Interviewer: A phenylalanine near the end of the target, a KTSC domain-containing protein from the Sinorhizobium/Ensifer group, touches both chains of an antibody Fv.

The target sequence is: MRILRSSAILDSSAIHEVRYDVPRRTLSVWFLGNRRPYHYLDVPEEVYEELLHADSAGNYFNRHIRHHYGFLH

The starting Fv is: VH: QVQLVQSGAEVKKPGSSVKVSCKASGGTLSGKSVHWVRQAPGQGLEWMGIIHVKSGVPYYNQRFKGRVTITADESTSTAYMELSSLRSEDTAVYYCARFGYDPETDEWSYVWGQGTLVTVSS VL: DIVMTQTPLSLSVTPGQPASISCRSSQSLLLDPNLDLLHWYLQKPGQSPQLLIYEGSNRFSGVPDRFSGSGSGTDFTLKISRVEAEDVGVYYCMQDLLPPLTFGQGTKLEIK

Computed backbone of the complex, before any changes:
């Protein structure tokens, strides 16, 4: 069993980078101009993968993540 | 259609606390977030915080300096907002609101409760 | 915090005439190309806020087509092509790009 962490730079006007921690099921989102991420909790790995492959990452985030998972900052 | 029904108006003394409830009728709050927004008489709207109902995870506007506590009971489809150490400037109408996008129906839900007047008077 | 500034703060309009309300944000609200997280609400006297326009320019279900939203980035406009008596109330712009969610100060629209 391996612990997996993944990161990606997004082609979004406001979201600079995301990182996903597989064991914690946590999606960390860095908005442009912010040094601290927003940590979205209990996000399925499938949702993270769909975000990465979305035609519009910002639109996917806004429709499928922002209102569907709790977050810490 | 879903409605958000809030508890009734309250009159409170400075230094006390108030807890406002917000119950979904004709639907559920499961899988959704509930926002709390207040409006002082004759003033604009001020966001207080949000809770993701299923996880119970809140996020607060720092302007309230830990005086606000937002909770939810998924089994009763009810969210709560408690504001402590009340001051006269906390006199306001308090609203709950529910937002959510449903990918299966491609629809947004934007529903506000009727508001709860909290009057803080000495 | 993202500051939202509305102008004017008060409008008095003859029925049938157009109205225009400006909203400016202290930083860009653009999430993706053509996706601005800027929304317009109307609060009629004695009522809860109701959504008019979402994501810059999209009319919410049931909103008359005399309402339109335009702009992008930091500069947004709500237009009412022909003001009717039922349009009286306070108009707010709001952003939900970053917490805390913030509203403009409101623009009170009255009929003269």
């Amino acid at each position: 069993m391996r612990i997996l962490r993944s990161s990606a730079i997004l082609d979004s006007s406001a979201i600079h980078e995301v990182r996903y921690d597989v064991p914690r099921r946590t999606l960390s989102v860095w908005f442009l101009g912010n040094r601290r991420p927003y940590h979205y909790l209990d996000v399925p790995e499938e949702v993270y993968e769909e975000l990465l492959h979305a035609d519009s990452a910002g639109n996917y985030f806004n429709r499928h993540i922002r209102h569907h998972y709790g977050f810490l900052h | 259609q879903v409605q958000l029904v809030q508890s009734g108006a309250e009159v409170k003394k400075p230094g006390s606390s108030v807890k406002v409830s917000c119950k979904a009728s004709g639907g559920t709050l499961s899988g959704k977030s509930v926002h709390w927004v207040r409006q002082a008489p004759g003033q604009g709207l001020e966001w207080m915080g949000i809770i993701h109902v299923k996880s119970g995870v809140p996020y607060y506007n720092q302007r309230f300096k830990g005086r606000v506590t937002i909770t939810a009971d998924e089994s009763t489809s009810t969210a709560y907002m408690e504001l402590s150490s009340l001051r006269s400037e906390d006199t306001a109408v308090y609203y709950c609101a529910r937002f959510g996008y449903d990918p299966e129906t491609d629809e947004w839900s934007y529903v506000w409760g009727q508001g709860t007047l909290v009057t803080v008077s000495s | 915090d993202i500051v939202m500034t509305q102008t004017p703060l008060s409008l008095s309009v003859t029925p049938g005439q157009p109205a225009s309300i400006s909203c400016r944000s202290s930083q860009s609200l653009l999430l993706d190309p053509n996706l601005d997280l800027l929304h317009w609400y109307l609060q009629k006297p004695g009522q809860s806020p109701q959504l008019l326009i979402y994501e810059g320019s999209n009319r919410f279900s049931g909103v008359p087509d005399r309402f339109s939203g335009s702009g992008s980035g930091t500069d947004f406009t709500l237009k009412i092509s022909r003001v009717e008596a039922e349009d009286v109330g306070v108009y707010y712009c709001m952003q939900d790009l970053l917490p805390p969610l913030t509203f403009g100060q409101g623009t009170k629209l009255e009929i003269k």

How should we read the comparisons?

Designer: Every structure and every shift in binding is a prediction, with nothing measured. Numbering runs sequentially along each chain, and residues without a heavy-chain or light-chain label are the target's.

Interviewer: The first candidate changes light-chain Asp96 to Glu in CDR-L3, where the backbone hydrogen-bonds to Arg66. What happens?

Designer: It is predicted to bind more tightly and becomes the current lead. Glutamate keeps that bond, rests against Arg66 and hydrogen-bonds to His67, probably thanks to its longer reach.

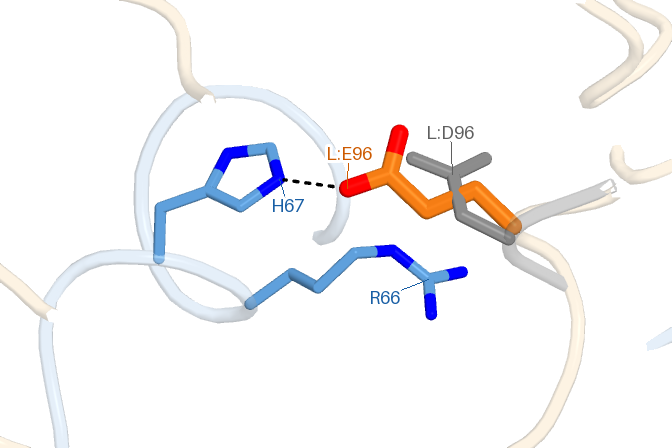
Light-chain Asp96 to Glu, with the old side chain gray, the new one orange, and target Arg66 and His67 blue. Only one of the repeated predictions is pictured each time, with dashes for its possible hydrogen bonds; only those that persist from model to model count as bonds in the text.

Interviewer: What about heavy-chain Pro103 to Trp in CDR-H3? The proline lies against His64 and His68.

Designer: The modelled interaction gets weaker. Tryptophan touches the same histidines, so the contacts don't explain the loss.

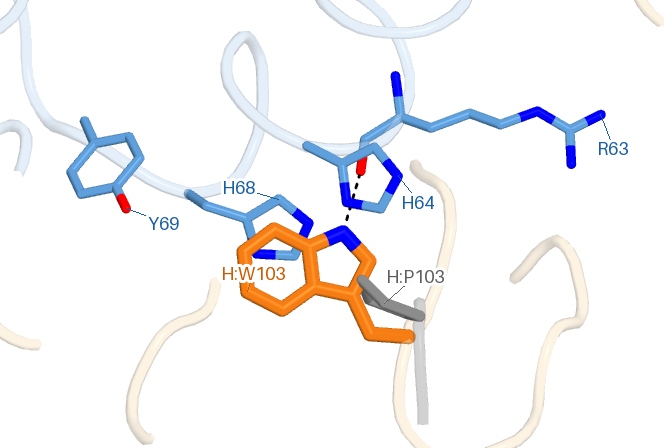
Heavy-chain Pro103 to Trp, with target Arg63, His64, His68 and Tyr69.

Interviewer: And light-chain Asp32 to Gly in CDR-L1? The aspartate hydrogen-bonds to Ser12, Ser56 and the backbone of Gly58 and Asn59.

Designer: Predicted binding is about the same, so aspartate stays. Glycine loses those bonds and only grazes Ser13. Perhaps they do little more than repay the cost of taking a charge out of water.

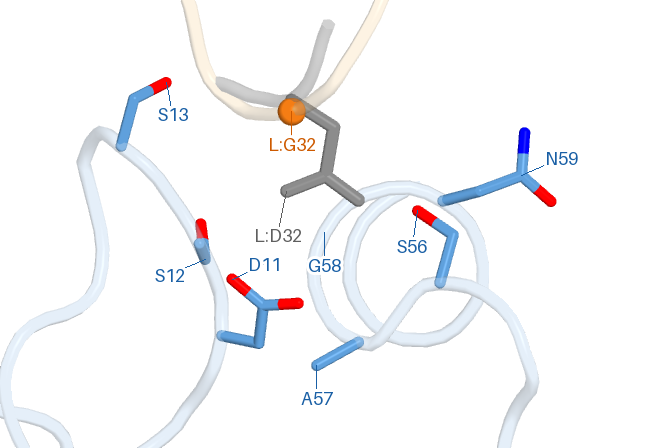
Light-chain Asp32 to Gly, with target Ser12, Ser13, Ser56, Gly58 and Asn59.

Interviewer: In CDR-H2, heavy-chain Tyr59 rests on Phe71 and His73. Suppose it changes to Gln?

Designer: The modelled interaction holds roughly steady, and the current lead stands. Glutamine loses His73 but still touches Phe71 and hydrogen-bonds to its backbone, which may compensate.

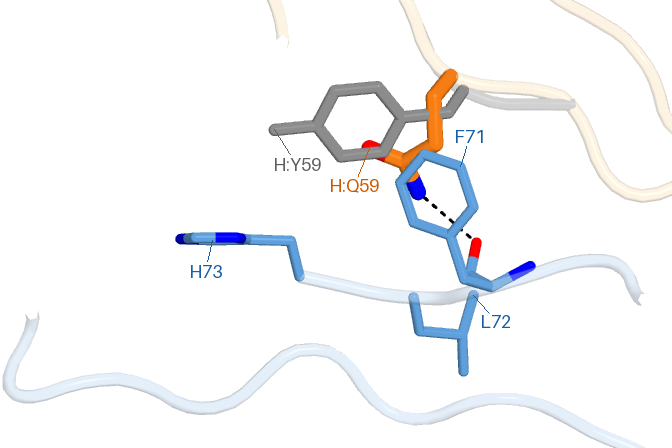
Heavy-chain Tyr59 to Gln, with target Phe71, Leu72 and His73.

Interviewer: Next come light-chain Leu31 to Ser and light-chain Pro33 to Thr. The leucine contacts Ile15, Gly58 and Asn62 while its backbone bonds to Ser12, Ser13 and Ala14. The proline brushes Ser13.

Designer: This candidate is predicted to bind far more weakly, and no reliable bound arrangement emerges. Losing a hydrophobic anchor is a plausible cause, though the proline may also shape the loop.

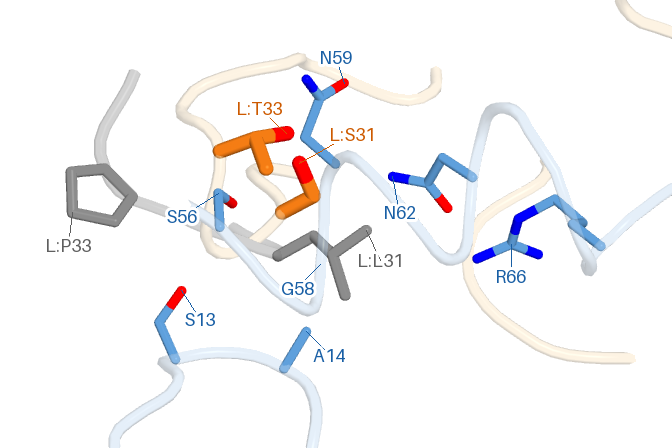
Light-chain Leu31 to Ser and light-chain Pro33 to Thr, with target Ser13, Ala14, Gly58 and Asn62.

Interviewer: How about heavy-chain Tyr59 to Thr, replacing the ring against Phe71 and His73?

Designer: Predicted binding weakens. Threonine retains Phe71 but loses His73, without the backbone bond glutamine makes, and heavy-chain Ile50 slips off Phe71. The side chain is probably too short.

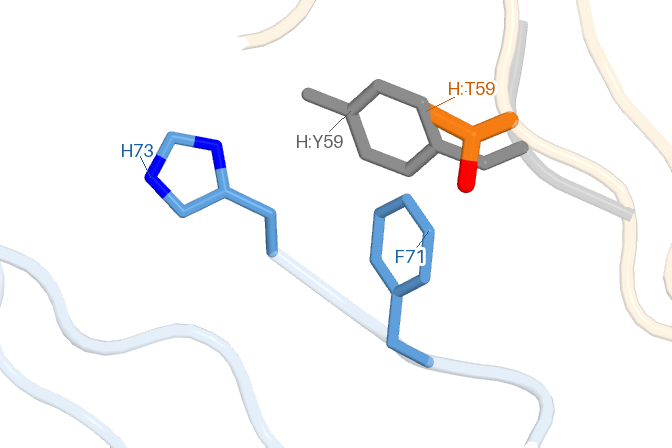
Heavy-chain Tyr59 to Thr, with target Phe71 and His73.

Interviewer: Take heavy-chain Val57 to Asn with heavy-chain Phe99 to Ser. The valine, in CDR-H2, meets Leu41 and Gly70, and the phenylalanine, in CDR-H3, skims His67.

Designer: Together they weaken the modelled interaction. Asparagine keeps the valine's contacts and hydrogen-bonds to the Phe71 backbone, while serine bonds to His67. These polar gains may not repay the lost hydrophobic bulk, but neither change can be singled out.

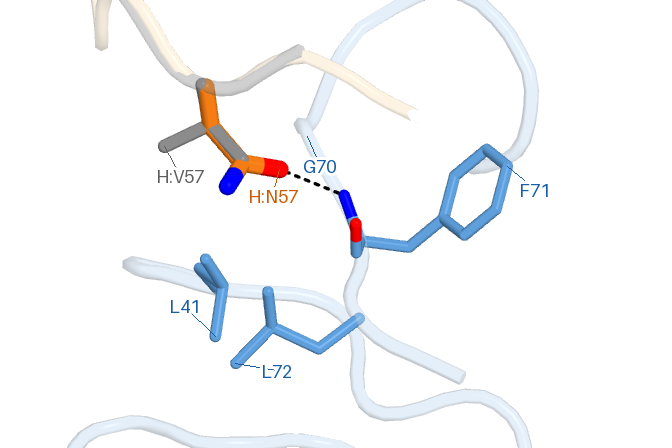
Heavy-chain Val57 to Asn, with target Leu41, Gly70, Phe71 and Leu72.

Interviewer: What of heavy-chain Pro58 to Ala with heavy-chain Phe99 to Trp? The old residues lightly touch Phe71 and His67, respectively.

Designer: The pair is predicted to bind more tightly, and both changes carry forward. Each position still makes only glancing contact, so the interface offers no clear explanation. Loop shape or packing within the antibody might be responsible.

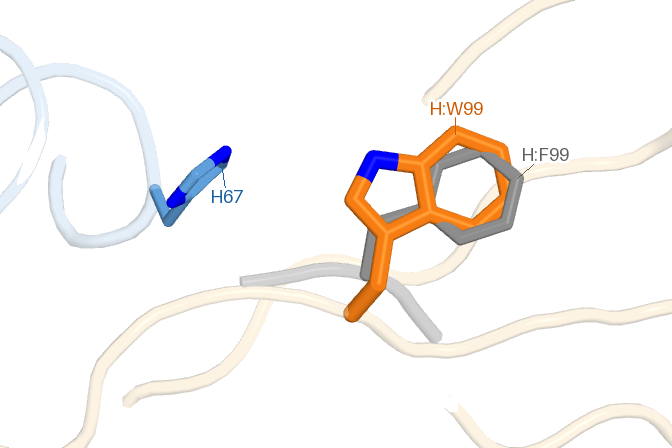
Heavy-chain Phe99 to Trp, with target His67.

Interviewer: Now heavy-chain Lys32 to Thr, in CDR-H1, with heavy-chain Tyr59 to Val. The lysine just reaches His67, and the tyrosine lies on Phe71 and His73.

Designer: The modelled interaction gets weaker. Threonine remains marginal at His67, and valine keeps only Phe71. That echoes the earlier short, branched replacement for this tyrosine, although the lysine change could contribute.

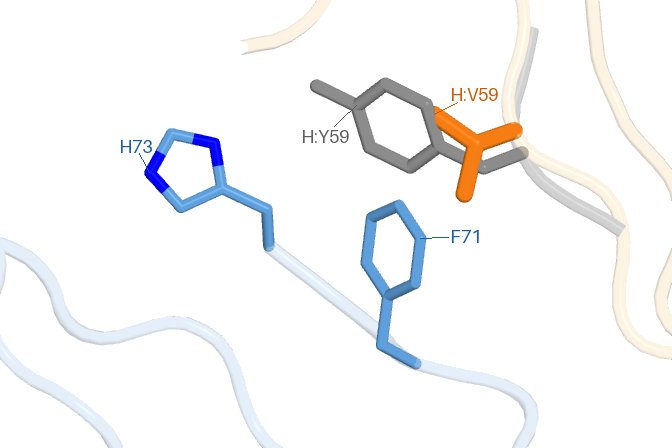
Heavy-chain Tyr59 to Val, with target Phe71 and His73.

Interviewer: And heavy-chain Trp99 to Ser alone? The tryptophan has only slight contact with His67.

Designer: That candidate is predicted to bind more weakly. Serine grazes His67 too, and no other contacts shift. I infer that a large ring helps here, perhaps by supporting the surrounding loops.

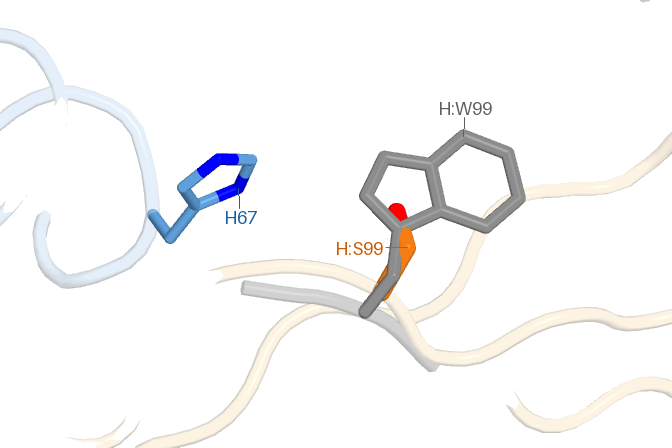
Heavy-chain Trp99 to Ser, with target His67.

Interviewer: What does heavy-chain Val57 to Ile do, where valine sits against Leu41 and Gly70?

Designer: It leaves predicted binding essentially unchanged, so valine remains. Isoleucine meets the same residues, and its extra carbon apparently adds little.

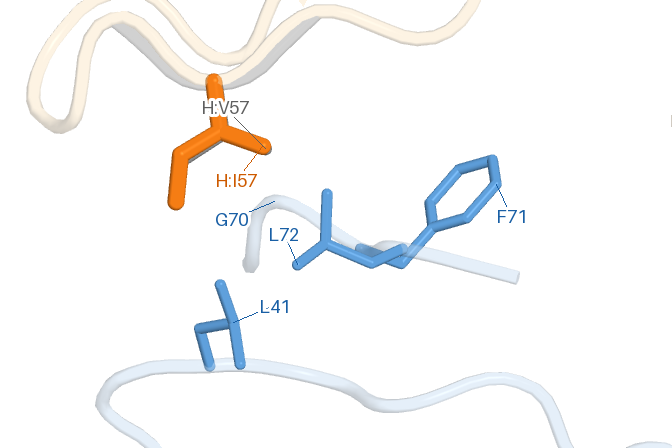
Heavy-chain Val57 to Ile, with target Leu41, Gly70, Phe71 and Leu72.

Interviewer: Consider heavy-chain Lys32 to Leu with light-chain Leu97 to Phe. The lysine brushes His67, and the CDR-L3 leucine's backbone bonds to Arg66.

Designer: The modelled interaction gets stronger, making this the current lead. The new leucine nestles against His67 and His68, while phenylalanine keeps the Arg66 bond and touches Ala14. Nearby, the backbones of heavy-chain Gly31 and heavy-chain Ser33 gain bonds to His68 and His67, respectively. CDR-H1 seems to fit more closely, but either change could drive the gain.

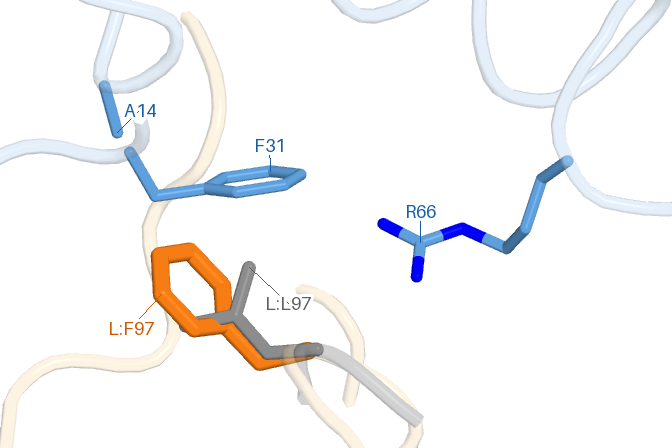
Light-chain Leu97 to Phe, with target Ala14, Phe31 and Arg66.

Interviewer: Then light-chain Asp32 to Glu with light-chain Leu35 to His? The aspartate now bonds to Ser13, Ser56 and the backbone of Ala57 and Gly58. The leucine lies against Gly58 and Asn59.

Designer: Weaker binding is predicted. Glutamate touches Asn59 but bonds only to Ser56, histidine finds no lasting contact, and light-chain Leu31 loses Ala14, Ile15 and Phe31. Since glycine is tolerated in place of the aspartate, crowding or the missing leucine seems likelier than the aspartate's lost bonds alone.

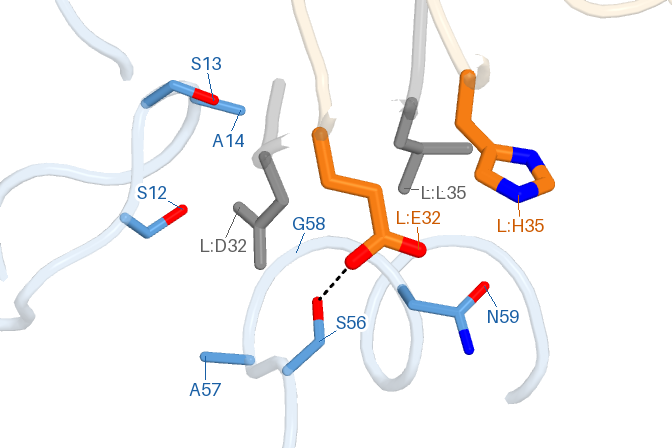
Light-chain Asp32 to Glu and light-chain Leu35 to His, with target Ser13, Ser56, Gly58 and Asn59.

Interviewer: How does heavy-chain Gly31 to Lys fare? The glycine's backbone bonds to His68.

Designer: There is little difference in predicted binding, and glycine stays. Lysine makes the same bond, presumably because it needs no particular side chain.

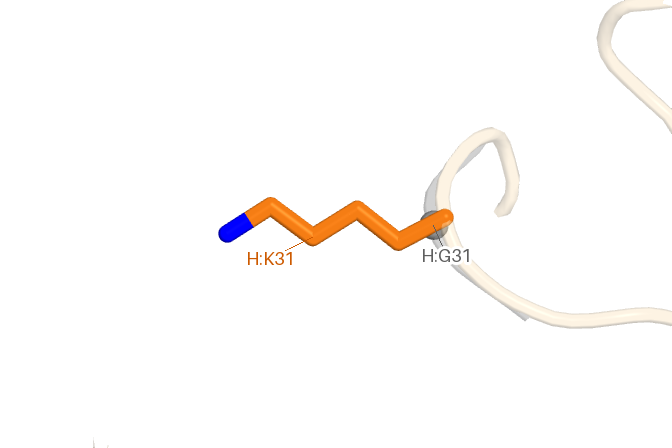
Heavy-chain Gly31 to Lys, with no target residue near enough to be drawn.

Interviewer: And light-chain Leu30 to Ile with light-chain Leu37 to Phe, both in CDR-L1? The former grazes Ala14, and the latter rests on Asn62.

Designer: The modelled interaction gets much weaker. Isoleucine skims Ser13 and Ala14, and phenylalanine reaches Arg66 as well as Asn62. However, light-chain Leu31 loses target Phe31, and light-chain Asp32 loses Ser13. Either new shape may displace the loop.

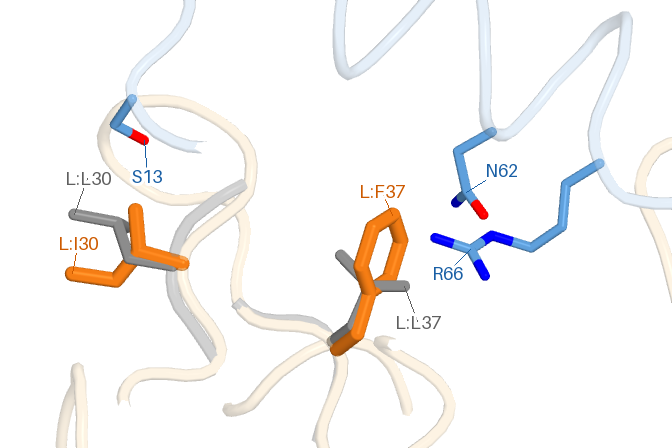
Light-chain Leu37 to Phe and light-chain Leu30 to Ile, with target Ser13, Asn62 and Arg66.

Interviewer: What about heavy-chain His52 to Leu with light-chain Phe97 to Glu? The CDR-H2 histidine bonds to the His68 backbone and lies along His68, Tyr69 and Gly70. The phenylalanine touches Ala14, and its backbone bonds to Arg66.

Designer: This candidate is predicted to bind far more weakly, with no dependable placement on the target. Leucine cannot make the histidine's side-chain bond, and glutamate puts charge at a nonpolar contact. Either could be responsible.

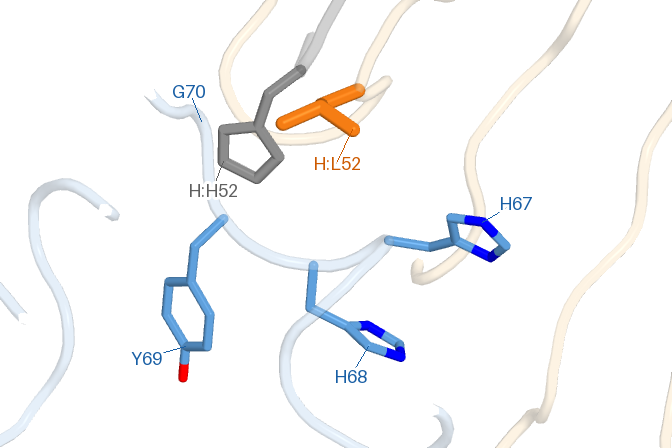
Heavy-chain His52 to Leu, with target His67, His68, Tyr69 and Gly70.

Interviewer: Which design comes out best overall?

Designer: It carries the light-chain changes Asp96 to Glu and Leu97 to Phe, and the heavy-chain changes Lys32 to Leu, Pro58 to Ala and Phe99 to Trp. It is predicted to bind far more tightly than the start, with a confidently modelled interface.

Its sequence is: VH: QVQLVQSGAEVKKPGSSVKVSCKASGGTLSGLSVHWVRQAPGQGLEWMGIIHVKSGVAYYNQRFKGRVTITADESTSTAYMELSSLRSEDTAVYYCARWGYDPETDEWSYVWGQGTLVTVSS VL: DIVMTQTPLSLSVTPGQPASISCRSSQSLLLDPNLDLLHWYLQKPGQSPQLLIYEGSNRFSGVPDRFSGSGSGTDFTLKISRVEAEDVGVYYCMQEFLPPLTFGQGTKLEIK

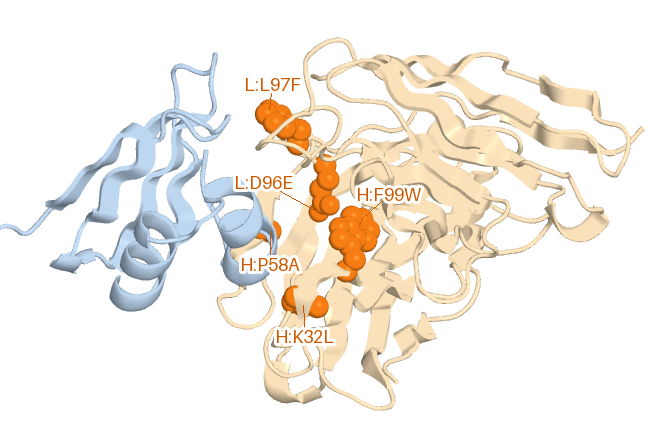
The final complex, with the target pale blue, the binder pale orange and side chains that differ from the start as orange spheres.

Interviewer: So what does this target want from a binder?

Designer: The predictions favor a close fit from Arg66 to His73. That means glutamate's reach at light-chain 96, a large aromatic at heavy-chain 99, and tyrosine or glutamine at heavy-chain 59. Valine or isoleucine serves at heavy-chain 57. On the evidence of paired changes, they also favor leucine at heavy-chain 32, histidine at heavy-chain 52 and phenylalanine at light-chain 97, along with keeping the CDR-L1 leucines that face Ile15, Gly58 and Asn62.

They disfavor short, branched residues at heavy-chain 59, serine at heavy-chain 99, tryptophan at heavy-chain 103, and combinations that make those leucines polar or bulkier. Extra hydrogen bonds alone do not assure tighter predicted binding, especially when hydrophobic bulk is given up for them.